# A helical minibinder against thioredoxin, swap by swap

## The starting interface

The starting design is a 65-residue minibinder that rests its second and third helices against thioredoxin. Every structure here is a computed model of target and binder, and every outcome is a prediction drawn from such models, not a measurement.

Target sequence: MPHTSRAGDVVVVATDDTFDRDVLQQDGPVLVDFWAQWCPPCHMIAPVLADLARERAGTLTVVKLDTDENPVTPANYRVLSLPTLMLFRGGEVVQSLVGARPKARLLAELDEALSW

Starting binder: SNEEEIRRIFDAMLERAEELARQGDLRRSAAVVEDMRAFAFENPQFHKAYAEAFIRWYDEFMKGQ

The predicted pose of the binder on its target:
């Protein structure tokens, strides 16, 4: 079952310990944001991801994972730069997007990947 | 390799990104900054330096793109 952040934030906060439950065991698609506090472009896309989580509630789960506090999962998925967005379906990565991008571009890329 | 060599690599990337931006080659400048981000991910001692460099570079050259 996904772990939801507190008050006003619909993006789920995952950790190395909860990643299996929050992401891999989910029935629907999950978009994972790998981020870090030191990463300015990570902060630039955060509002876009919050909008997406709200707009697509019920059909897409949006998860974020702090790579400084949770180093195991980024290593397992060979995350080499930030931000990295990974779209999961059925416990498998179906799309990986590296770098910040405008909302319209992000949605187009995600909709293409989710058209299955 | 040692701390001095890694520092030299980081400083050279920053100078290259800024020079490309001054020349108006914003695409190649941004590509170098993306390489700096990957470098900082691999070398945690450069997180703060990368963040400061990114903000300065973005404000000076990329804001409004």
């Amino acid at each position: 079952m996904p772990h939801t952040s507190r008050a006003g934030d619909v993006v789920v906060v995952a950790t190395d310990d909860t990643f299996d439950r929050d992401v891999l065991q989910q029935d629907g698609p999950v978009l994972v944001d790998f981020w870090a506090q030191w990463c300015p472009p990570c902060h630039m896309i955060a509002p876009v991801l919050a909008d997406l989580a709200r707009e697509r509630a019920g059909t897409l789960t949006v998860v974020k994972l702090d790579t400084d506090e949770n180093p195991v999962t980024p290593a397992n998925y060979r995350v080499l730069s930030l931000p990295t967005l990974m779209l999961f379906r059925g416990g498998e990565v179906v799309q990986s997007l590296v770098g910040a991008r405008p909302k319209a571009r992000l949605l187009a890329e995600l909709d293409e990947a989710l058209s299955w | 390799s040692n701390e001095e060599e890694i520092r030299r690599i980081f400083d050279a990337m920053l100078e290259r990104a800024e020079e490309l931006a001054r020349q108006g080659d914003l695409r190649r400048s941004a590509a170098v900054v993306e390489d700096m981000r990957a470098f900082a991910f691999e070398n945690p001692q450069f997180h703060k330096a990368y963040a400061e460099a990114f903000i300065r570079w973005y404000d000076e050259f990329m804001k409004g793109q």

From binder helix 2, R37 lies against target P41 and L82 and hydrogen bonds to the L82 backbone. Binder A40 meets target W38, while binder F41 spans W38, V79, L80 and L82, all in target loops.

From binder helix 3, H47 touches and hydrogen bonds to target W38, and Y50 bridges target W38 and P40. The rest of helix 3 follows a target helix: A51 and I55 meet its P40, F54 covers its P40, P41 and M44, and Y58 reaches its M44. Each variant is built from and compared with the template, meaning the best design so far.

## The target loop around L80

The first variant swaps A to Q at position 38 and F to H at position 41, and is predicted to weaken binding. In the template, binder A38 grazes target L80 and S81, and F41 covers a largely nonpolar patch. The variant cannot be placed reliably, so its contacts are unknown. A polar histidine may suit that patch poorly, or glutamine may crowd the loop. Neither swap is kept.

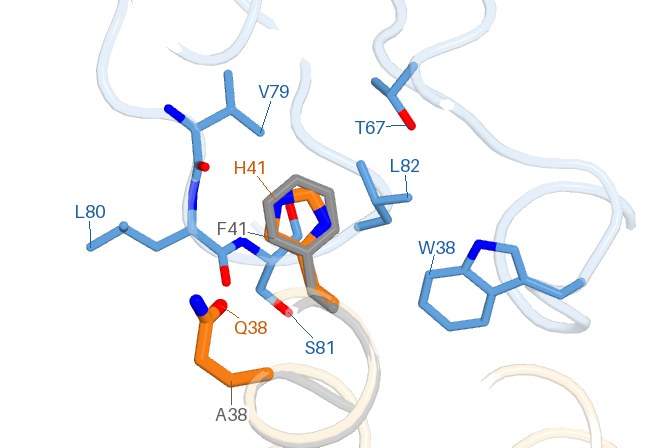
F to H at 41 and A to Q at 38, laid onto the template's pose near target W38, V79, L80 and L82, with old side chains gray, new ones orange and target residues blue. These views use one predicted model apiece and draw its polar contacts as dashes; only those that persist from model to model count as bonds in the text.

## Helix 3 along W38, P40 and M44

Swapping I to T at position 55 leaves predicted binding about level. Isoleucine rests against target P40, whereas the smaller threonine only brushes it, which suggests that close packing here contributes little. The template keeps I55.

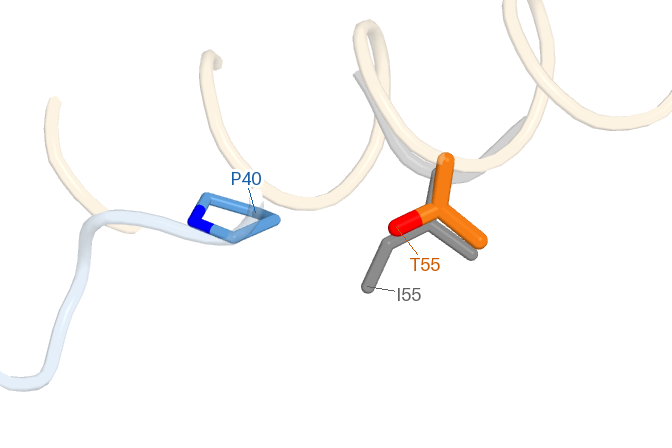
I to T at position 55, beside target P40.

H to R at position 47, with K to S at position 48, makes no appreciable difference in silico. Arginine still lies against target W38, but trades histidine's hydrogen bond for a salt bridge to target D68. Binder F41 also loses touch with target V79, and position 48 has no lasting target contact in either form. The gains and losses may cancel, and the template stands.

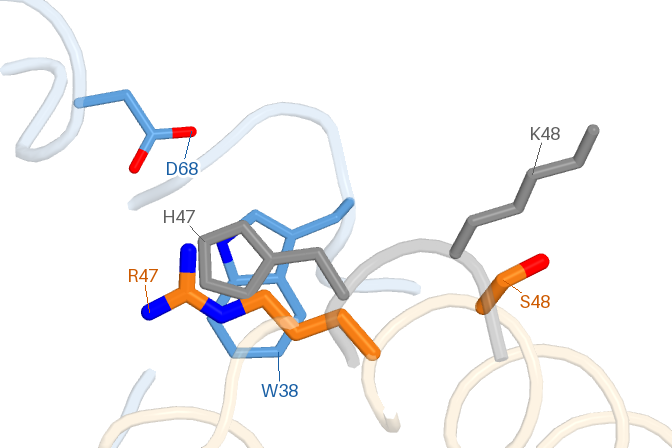
H to R at 47 and K to S at 48, with target W38 and D68.

A to G at position 21 and A to S at position 51 together bring a predicted gain. Position 21, in helix 1, does not engage the target before or after, and serine at 51 sits against target P40 as alanine does. These contacts do not explain the gain, and neither swap can be credited alone. Both enter the template.

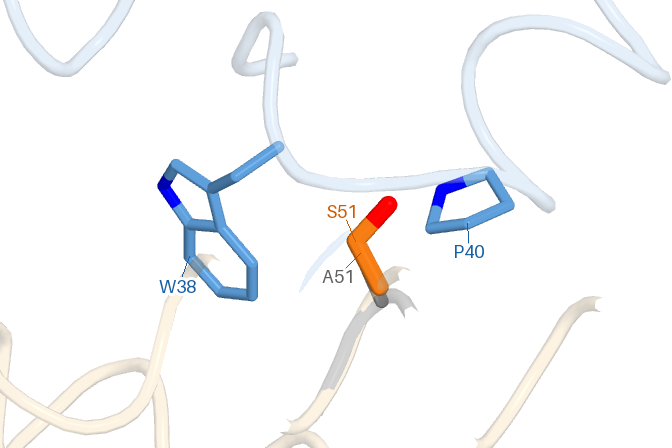
A to S at position 51, near target W38 and P40.

With S to R at position 51 and Y to R at position 58, the modelled interface deteriorates sharply. The template's S51 and Y58 meet target P40 and M44 respectively, but the variant has no dependable placement. Long, charged side chains plausibly fit this nonpolar stretch badly, though either swap could be responsible. Both are dropped.

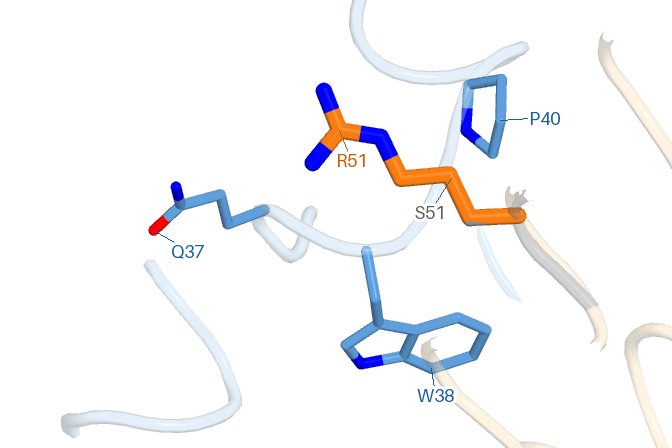
S to R at position 51, laid onto the template's pose beside target Q37, W38 and P40.

## Position 37 and helix 1

The variant with R to I at position 37 outperforms the template in silico by a wide margin. In the current template, arginine touches target W38 and P41 and hydrogen bonds to the L82 backbone. Isoleucine gives up that bond but nestles among target W38, C39, P41 and L82. A compact, uncharged side chain seems to suit this mostly nonpolar site better than a long, charged one. I37 is carried forward.

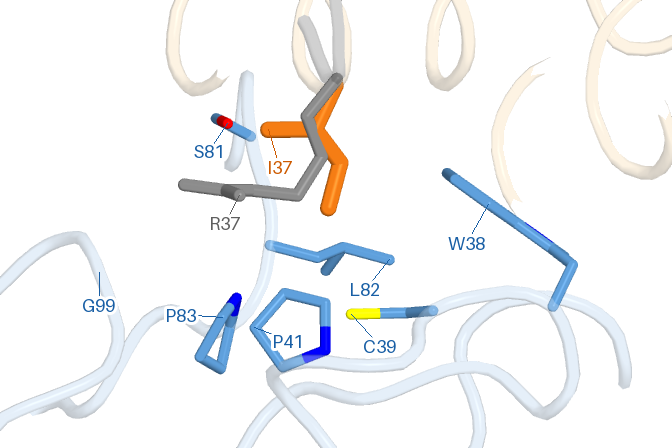
R to I at position 37, among target W38, C39, P41 and L82.

I to K at position 6 is predicted to stabilize the complex. Neither residue makes a persistent target contact from this helix 1 site, so the interface offers no explanation. Lysine may be more comfortable on the binder's own surface, but that is conjecture. K6 joins the template.

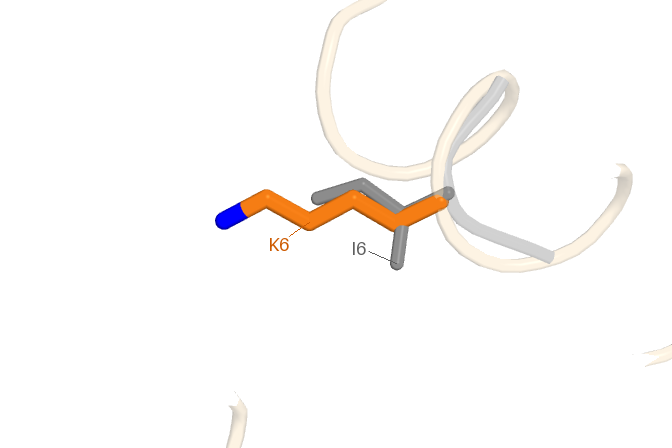
I to K at position 6, with no target residue near enough to draw.

## Helix 3 opposite P40 and M44

S to V at position 51, paired with Y to W at position 58, produces a large predicted loss. Valine keeps the contact with target P40 and adds W38, and tryptophan still meets target M44. Elsewhere, binder F41 loses a contact with target T67 that it has in the current template. The extra bulk may shift how the binder sits, so touching more of the target need not mean fitting it better. The effects of the two swaps cannot be separated, and S51 and Y58 stay.

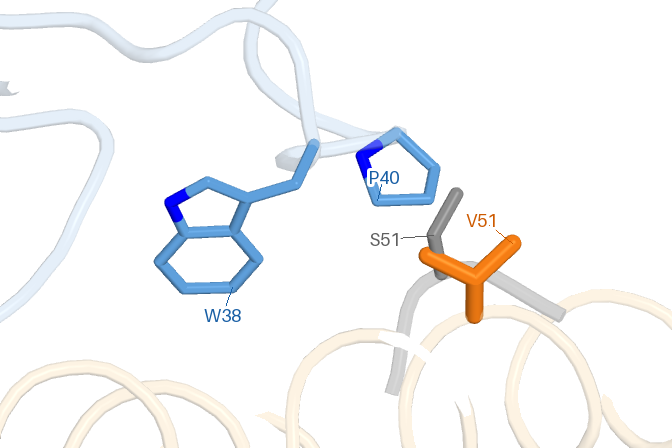
S to V at position 51, next to target W38 and P40.

## Position 37 beside L82

Swapping I to N at position 37 and G to N at position 64 is predicted to strengthen binding. N37 gives up isoleucine's contacts with target W38, C39 and P41, but stays against L82 and hydrogen bonds to its backbone. Asparagine may offer the backbone bond seen with arginine without the length or charge. Position 64 lies in a loop with no regular target contact before or after, although its share of the gain cannot be ruled out. The template takes both swaps.

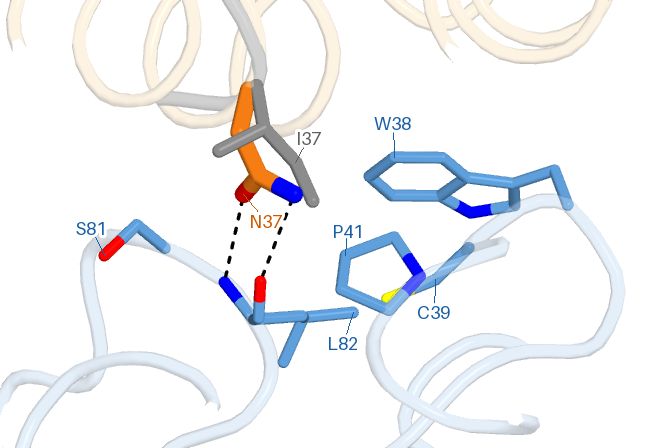
I to N at position 37, with target W38, C39, P41, S81 and L82.

N to Y at position 37 is predicted to destabilize the complex severely. No trustworthy arrangement emerges for this variant, so tyrosine's contacts cannot be read. The swap removes the amide that bonds to the backbone of target L82, and the ring is probably too large for the site. Size is a likely factor, since isoleucine does well without that bond. N37 remains.

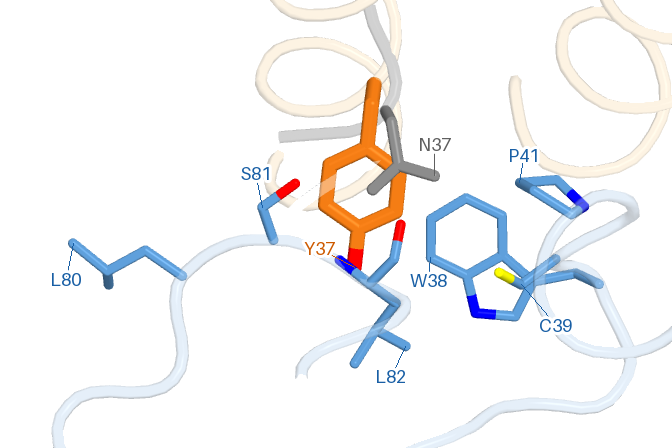
N to Y at position 37, near target W38, C39, P41 and L82.

## Around W38 and the neighboring loop

A variant combining A to V at position 40 with Y to F at position 50 underperforms in silico. Both new side chains still touch target W38, but position 50 no longer reaches target P40, and binder F41 loses its own contact with W38. The branched valine may disturb the packing around the tryptophan, or the missing hydroxyl may change how the ring at 50 sits. The template retains A40 and Y50.

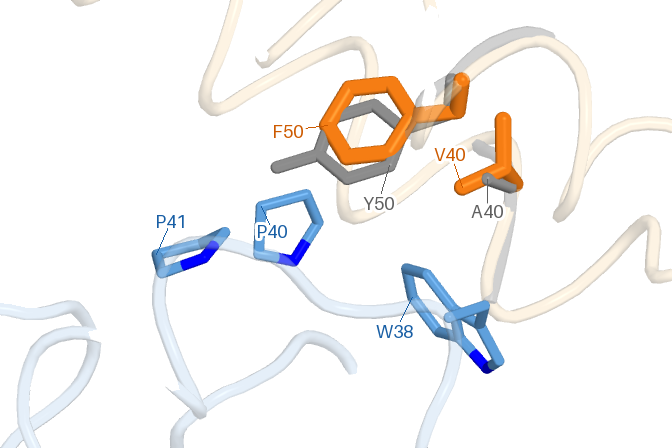
Y to F at 50 and A to V at 40, beside target W38, P40 and P41.

F to Y at position 41 is essentially neutral in the model. Both rings lie against target W38, V79, L80, S81 and L82. The aromatic surface appears to be what matters, with the added hydroxyl tolerated but bringing no evident benefit. F41 stays.

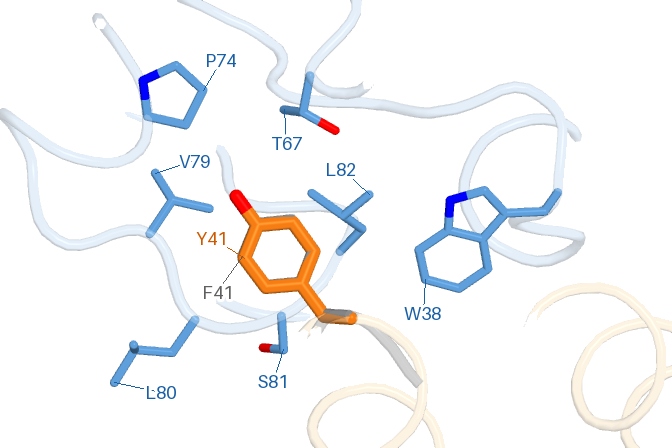
F to Y at position 41, facing target W38 and V79 through L82.

A to D at position 40 gives a steep predicted loss. Alanine's methyl group sits against target W38, while aspartate holds no stable contact with the target. Burying a carboxylate against a largely nonpolar ring would cost it its surrounding water, which probably explains the result. This swap comes alone, so the loss traces to position 40, and the template keeps alanine.

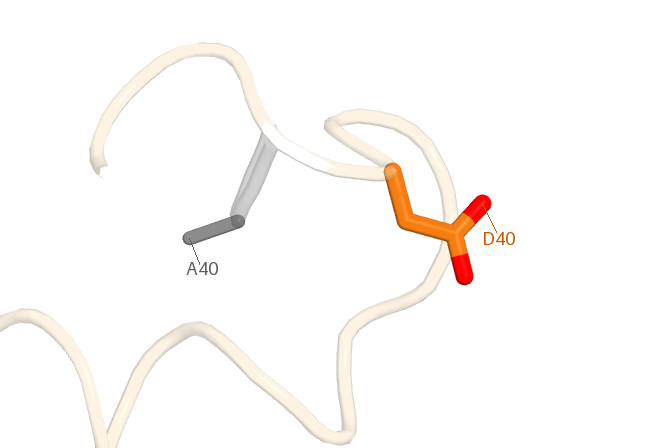
A to D at position 40, with the old binder laid onto the new pose and no target residue close enough to draw.

When N to D at position 37 accompanies H to W at position 47, predicted binding weakens greatly. In the template, N37 hydrogen bonds to the backbone of target L82, and H47 to target W38. How the variant sits is uncertain. Aspartate is about the size of asparagine but is charged and lacks its hydrogen bond donor, while tryptophan is much bulkier than histidine. Either could do the damage, and neither is adopted.

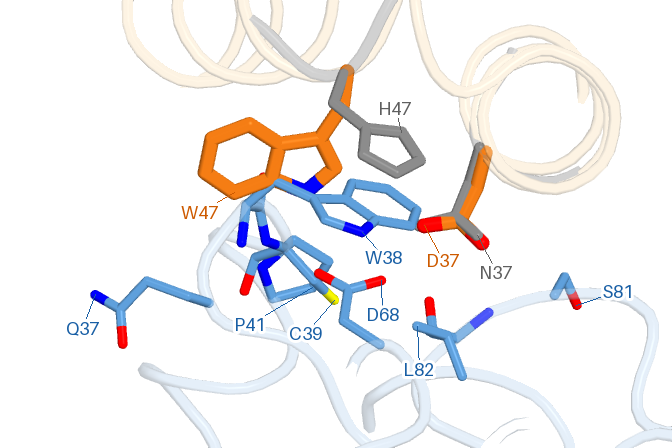
N to D at 37 and H to W at 47, laid onto the template's pose near target W38, D68 and L82.

A to R at position 38, with H to R at position 47, performs on a par with the template in silico. Binder R38 leans on target S81, where alanine only skims L80 and S81. R47 again stays against target W38 and exchanges the hydrogen bond for a salt bridge with target D68. Both sites seem able to accommodate a long side chain, but the new contacts bring no net gain, so the template is unchanged.

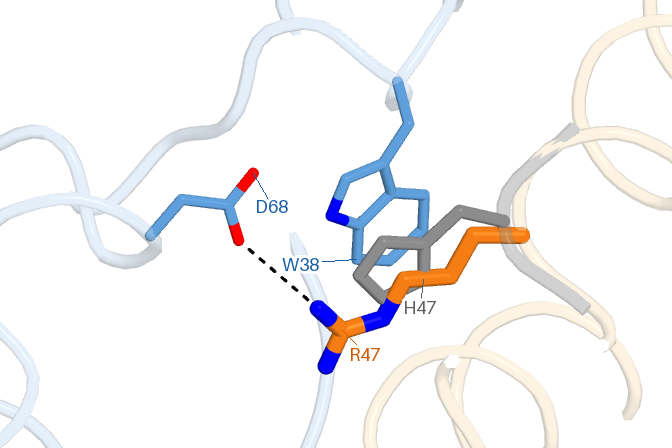
H to R at position 47, with target W38 and D68.

## Positions facing L80 and the P40 helix

E to A at position 42 and F to Y at position 54 leave the prediction much as it is. Alanine loses glutamate's faint contact with target L80. Tyrosine stays against target P40 and P41 but, unlike phenylalanine, misses M44. Those lost contacts appear dispensable, unless the two swaps offset each other. Neither is carried forward.

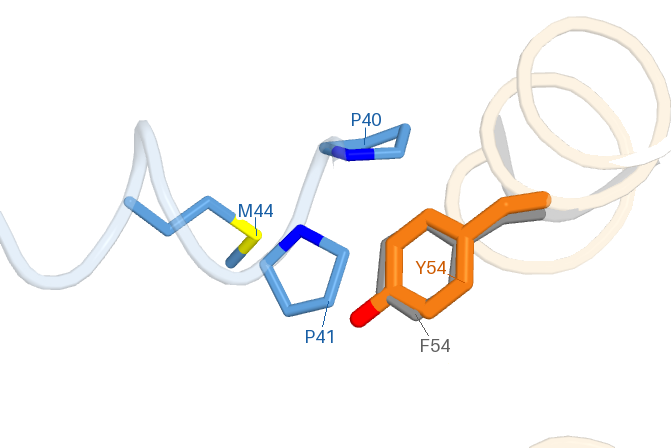
F to Y at position 54, beside target P40, P41 and M44.

## The whole complex

The best design overall is the template that emerges from the asparagine swaps at positions 37 and 64.

Final binder: SNEEEKRRIFDAMLERAEELGRQGDLRRSAAVVEDMNAFAFENPQFHKAYSEAFIRWYDEFMKNQ

It differs from the start by I to K at position 6, A to G at 21, R to N at 37, A to S at 51 and G to N at 64. It far outperforms the starting design in silico, and its interface is modelled with confidence. Of the changed residues, only N37 and S51 consistently touch the target.

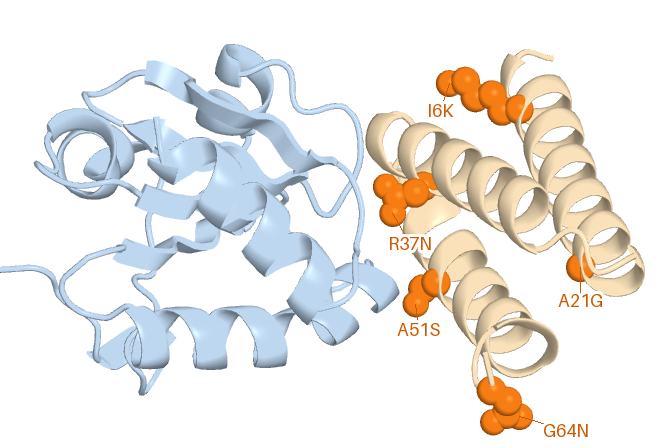
The final complex, with the target pale blue, the binder pale orange and side chains that differ from the start as orange spheres.

## What thioredoxin wants from a binder

The predictions favor a binder that surrounds target W38, covers the nonpolar run of P40, P41 and M44, and reaches the loop from V79 to L82. At binder position 37 they favor a modestly sized, uncharged side chain. Asparagine, bonded to the backbone of target L82, appears in the best design, and isoleucine also does far better than arginine. Around target W38, the preferred binder residues are a small nonpolar alanine at 40, phenylalanine or tyrosine at 41, histidine or arginine at 47, and tyrosine at 50. Along the target helix, the better models keep a small residue at binder position 51, an aromatic ring at 54 and tyrosine at 58, while 55 accepts isoleucine or threonine.

The predictions argue most directly against tyrosine at 37 and aspartate at 40. They also disfavor Q38 with H41, V40 with F50, D37 with W47, and added bulk or charge at 51 and 58 together, though these binder swaps are only seen in pairs. Positions away from the target deserve attention too, since lysine at 6 brings a predicted gain without any lasting contact.